The nanobody covered a patch of the bacterial ribosome maturation factor RimP where a helix carrying acidic side chains lay beside a loop and an exposed strand.

Target sequence: MNLRIQEIISDVEALAEPLLNFEGMRLIDVEYQRERKGWVLRLFIDKQGGVTLGDCAIISSQLGDLLDAKMAWEEPYHLEISSPGLDRPLTKPKHFIYFKGRPAIIKTNRLVEGKKYLKGVLAGFSEGVVTLLVDDQPVAIPYETIVKAHLDWGPP

Starting nanobody: DVQLVESGGGLVQPGGSLRLSCAASGRIPDSLAVGWFRQAPGKAREFVVAIKSKRIISDAVSLEGRFTISRDNAKNTVYLQINSLRPEDTAVYYCASTRESGIINYRLAETYDYWGQGTLVTVSS

All structures and outcomes here were computed, and real binding may differ. Residues were numbered sequentially along each chain, without an antibody scheme.

The first candidate, Lys52Ile, replaced a CDR2 lysine that formed salt bridges with Asp65 and Asp68 on the target helix. Predicted affinity was far lower, and the binder could not be placed reliably. A hydrophobic side chain probably left those carboxylates short of a partner.

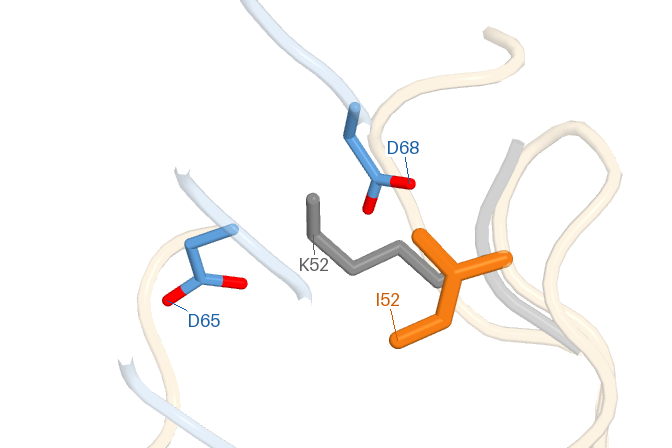
Lys52Ile beside target Asp65 and Asp68, with the old side chain gray, the new one orange and target residues blue. Here and below, any dashes link polar atoms that lie close in one sampled model; the text goes by what most predictions agree on, which may be fewer bonds.

Leu32Val+Gly102Ser changed a CDR1 leucine with no lasting target contact and a CDR3 glycine that grazed target Asp65. The ranking hardly moved, so the starting design remained the current lead. Both new residues stayed as peripheral as the old.

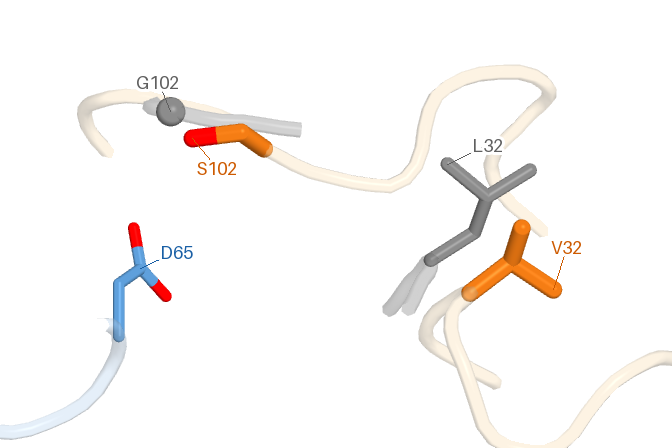
Leu32Val+Gly102Ser, with target Asp65.

In CDR3, Asn105Asp+Thr111Asn altered an asparagine that brushed target Ser61 and a threonine outside the interface. This candidate ranked better and became the current lead. Neither new residue consistently met the target, so the contacts did not explain the gain.

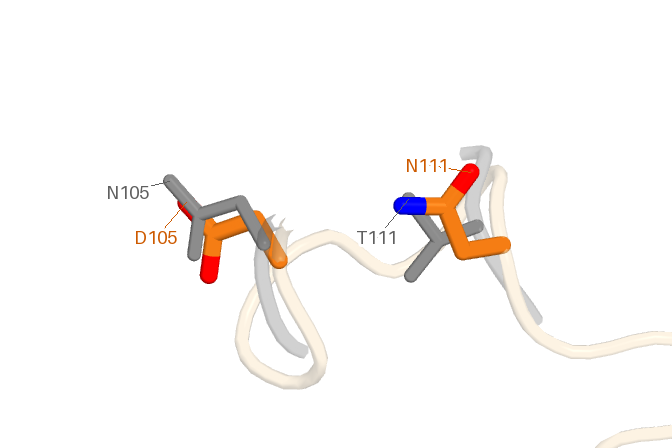
Asn105Asp+Thr111Asn, with no target residue near enough to draw.

Next came Lys54Tyr+Ile104Ser. The CDR2 lysine lay against target Trp73, Glu75 and Tyr77, while the CDR3 isoleucine's backbone hydrogen-bonded to target Ser61. Predicted affinity was higher, and both mutations were kept. Tyr54 retained the lysine's contacts, including a backbone hydrogen bond with Tyr77, and also reached target Glu74 and Pro76, whereas Ser104 only skimmed Ser61. A broad ring plausibly covered this loop better than a flexible chain.

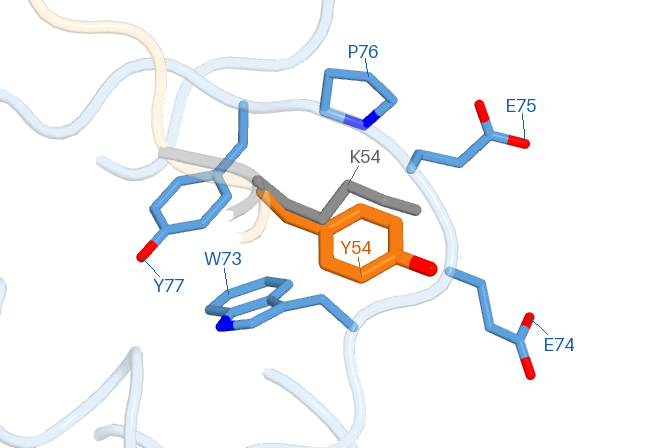
Lys54Tyr against the target stretch from Trp73 to Tyr77.

Tyr54Phe+Arg55Trp changed that ring and its neighbor. Binder Arg55 had formed salt bridges with target Asp65 and Asp68, hydrogen-bonded to the Gly64 backbone, and rested against Gly64, Tyr77 and Leu79. The pair ranked worse than the current lead. Phe54 kept the loop contacts, and Trp55 spread onto target Ser60 and Ser61 but lacked arginine's polar bonds. That loss probably outweighed the new hydrogen bonds from binder Ser53 and Gly102.

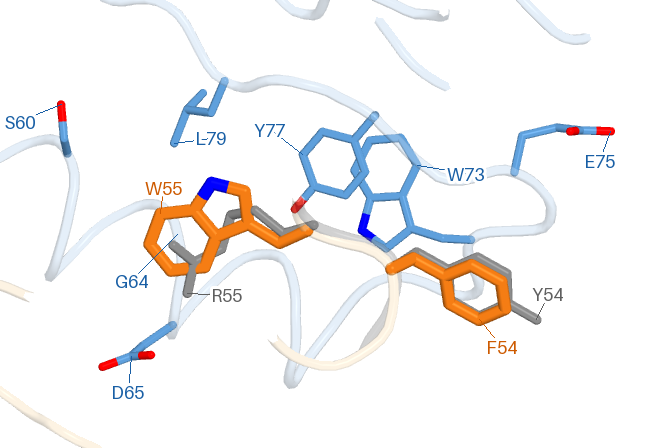
Tyr54Phe+Arg55Trp among target residues including Gly64, Asp65, Trp73 and Tyr77.

Ser58Lys+Ile103Phe replaced CDR2 and CDR3 residues that lightly touched target His78 and Ser61, respectively. It ranked far worse. Lys58 now leaned on His78 and Phe103 on target Asp65. Crowding a carboxylate with a nonpolar ring may have been costly, but neither mutation was tested alone.

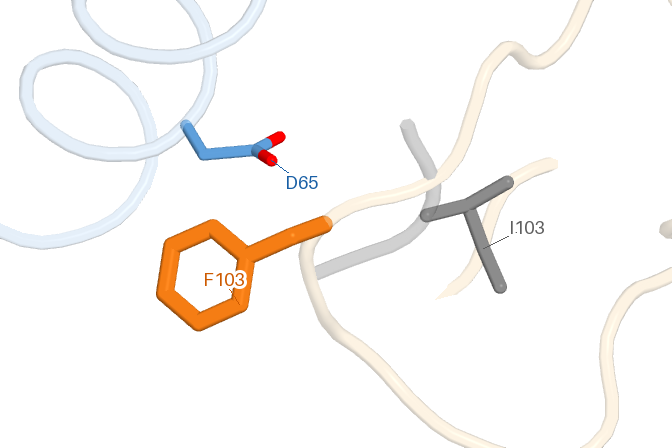
Ile103Phe near target Asp65, with the old binder laid onto the new pose.

Arg55Glu+Ser104His exchanged the arginine bridging the target's two aspartates and the serine near target Ser61. Predicted affinity was much lower, and no dependable binding pose emerged. Glutamate would have faced like charges, making repulsion a likely cause.

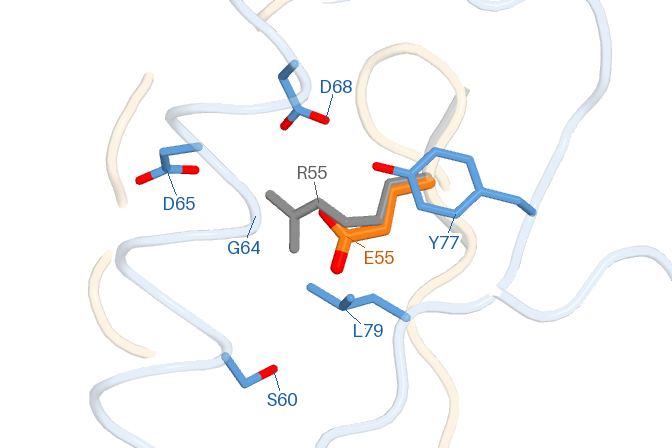
Arg55Glu laid onto the earlier design's pose, near target Gly64, Asp65, Asp68, Tyr77 and Leu79.

With Tyr54Val+Arg55Asn, the ring on the target loop and the arginine on its helix both became shorter residues. The candidate ranked far worse, and its placement was uncertain. Valine presumably covered less of the loop, while neutral asparagine could form no salt bridges.

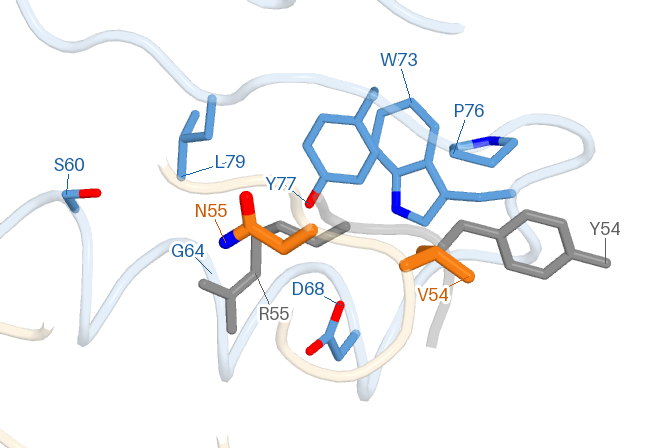
Tyr54Val+Arg55Asn, with target residues including Gly64, Asp68, Trp73 and Tyr77.

Lys52Asn+Ser53Ile changed the lysine paired with both target aspartates and the serine resting against Asp68. Predicted affinity fell sharply, leaving no convincing complex. Polar and nonpolar replacements for Lys52 had now fared alike, suggesting that its charge mattered, although Ile53 may have contributed.

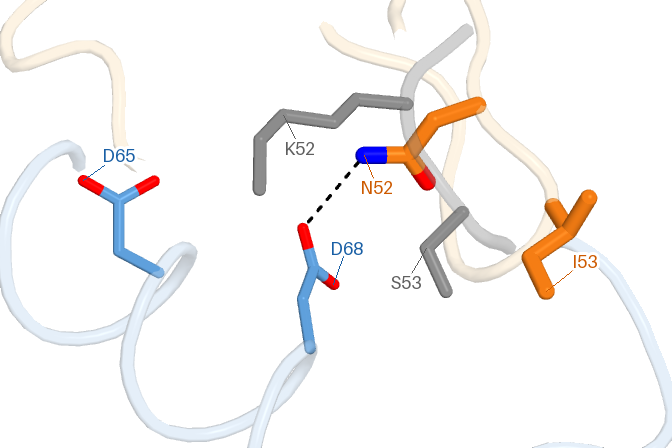
Lys52Asn+Ser53Ile opposite target Asp65 and Asp68.

Ser53His+Tyr106Asp altered the same serine and a CDR3 tyrosine in glancing contact with target Asp65. It ranked worse. His53 still met target Asp68, but binder Lys52 lost its salt bridge to that residue, and Asp106 made no lasting contact. Histidine may have crowded the lysine, or the added acid may have been repelled by the helix.

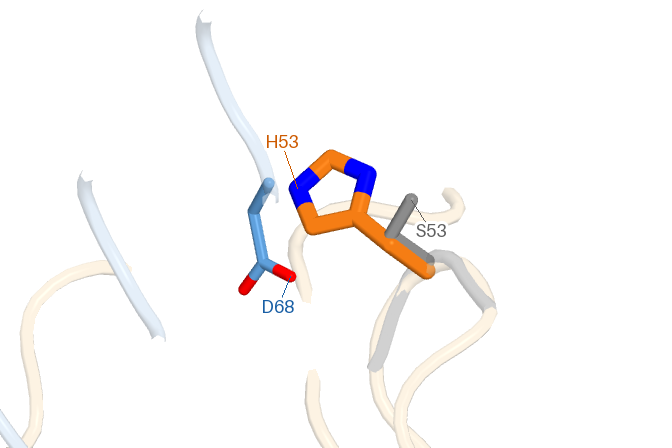
Ser53His next to target Asp68.

Tyr54Lys+Tyr106Leu replaced two binder tyrosines, one covering the target loop and one grazing target Asp65. Lower predicted affinity followed. Lys54 kept the backbone bond but no longer reached target Glu74, and Leu106 had no regular partner. This fitted a preference for a ring at position 54, without isolating it.

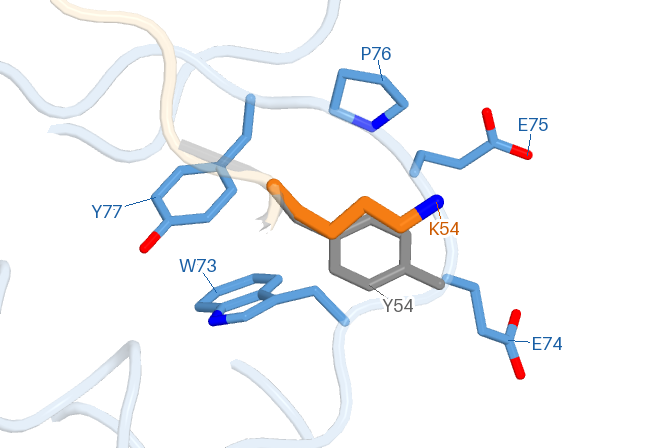
Tyr54Lys along the target stretch from Trp73 to Tyr77.

In Tyr54Gln+Arg55Lys, the loop-covering ring became an amide and the salt-bridging arginine another cation. The ranking was far worse, with no trustworthy pose. Lysine may have been unable to reproduce arginine's spread of hydrogen bonds, though losing the ring could also have been responsible.

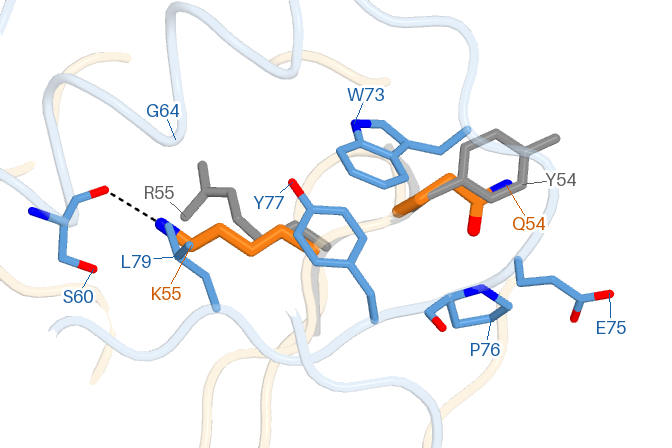
Tyr54Gln+Arg55Lys, with target residues including Gly64, Trp73, Pro76 and Tyr77.

Ile56Pro+Tyr106Arg changed the tyrosine near target Asp65 and a CDR2 isoleucine that lay along target Pro76, Tyr77 and His78, pairing backbones with Tyr77. Predicted affinity was far lower, and the complex could not be modelled with confidence. Proline lacks a backbone amide hydrogen and restricts the chain's shape, so it probably disrupted that pairing.

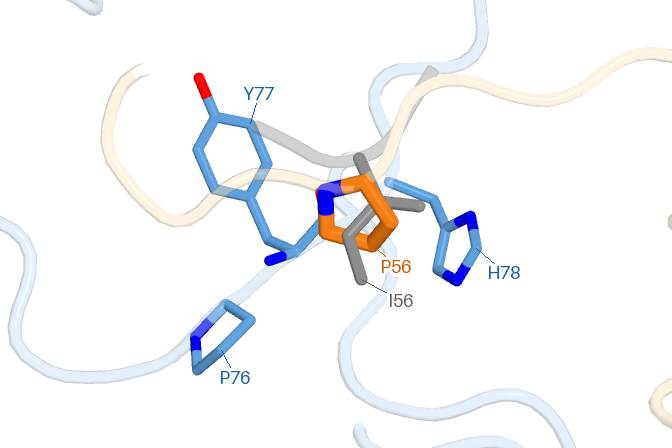
Ile56Pro laid onto the earlier design's pose, beside target Pro76, Tyr77 and His78.

Tyr54Trp+Gly102Lys enlarged both the ring on the target loop and the glycine at the edge of target Asp65. It ranked about level with the current lead and was not kept. Trp54 made the same contacts as tyrosine, while binder Lys102 and Tyr106 settled against Asp65. The loop apparently accepted a larger aromatic, though the pair brought no net benefit.

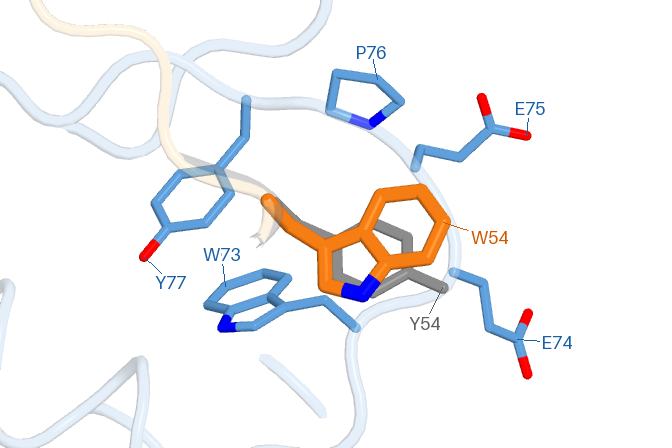
Tyr54Trp against the target stretch from Trp73 to Tyr77.

Leu32Val, this time alone, shortened the CDR1 leucine that lay outside the interface. Predicted affinity was higher, and the mutation was kept. Val32 also stayed off the target, but the binder's Gly102 backbone gained a hydrogen bond to target Asp65, and Tyr106 packed against the same residue. Valine may have shifted CDR3 indirectly. Its earlier neutral showing could have reflected the accompanying Gly102Ser or the different background.

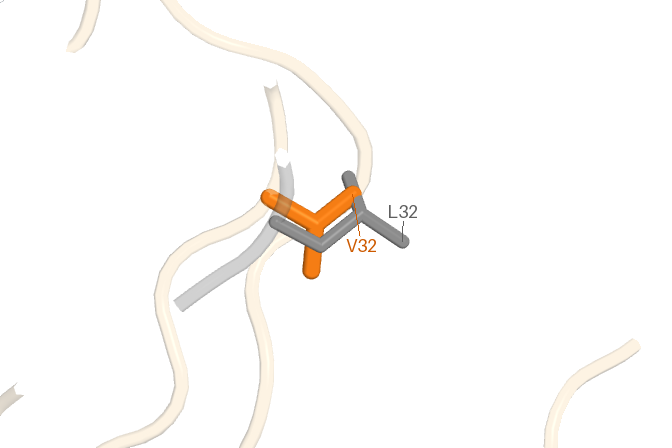
Leu32Val, with no target residue near enough to draw.

The best design overall carried Leu32Val+Lys54Tyr+Ile104Ser+Asn105Asp+Thr111Asn. It ranked far better than the start, and its interface was predicted with moderate confidence.

Final nanobody: DVQLVESGGGLVQPGGSLRLSCAASGRIPDSVAVGWFRQAPGKAREFVVAIKSYRIISDAVSLEGRFTISRDNAKNTVYLQINSLRPEDTAVYYCASTRESGISDYRLAENYDYWGQGTLVTVSS

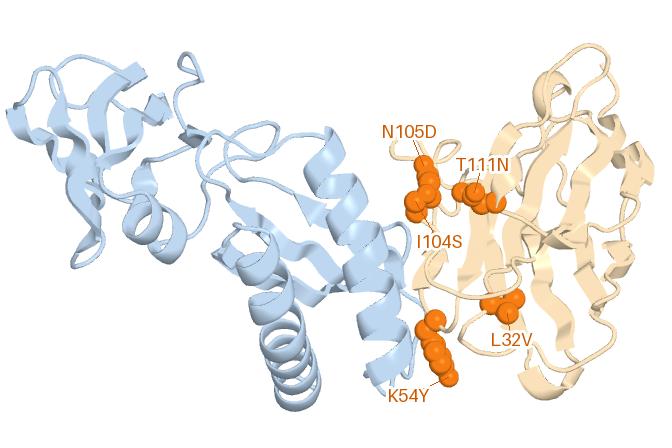
The final complex, with the target pale blue, the binder pale orange and side chains that differ from the start as orange spheres.

The predictions favored a binder that gripped RimP mainly through CDR2. Binder Lys52 and Arg55 supplied positive charge for target Asp65 and Asp68, with a small serine at position 53. An aromatic at binder position 54 appeared to suit the loop around target Trp73 and Pro76, and the backbones of positions 54 and 56 paired with target Tyr77. CDR3 added hydrogen bonds to target Ser61 and Asp65 through Gly102, Ile103 and Tyr106, possibly helped by valine at position 32.

The clearest change to avoid was replacing Lys52 with a neutral residue. On the less direct evidence of paired mutations, the predictions also disfavored replacing Arg55, even with lysine, dropping the ring at binder position 54, placing proline at 56, and adding bulk at 53 or 103.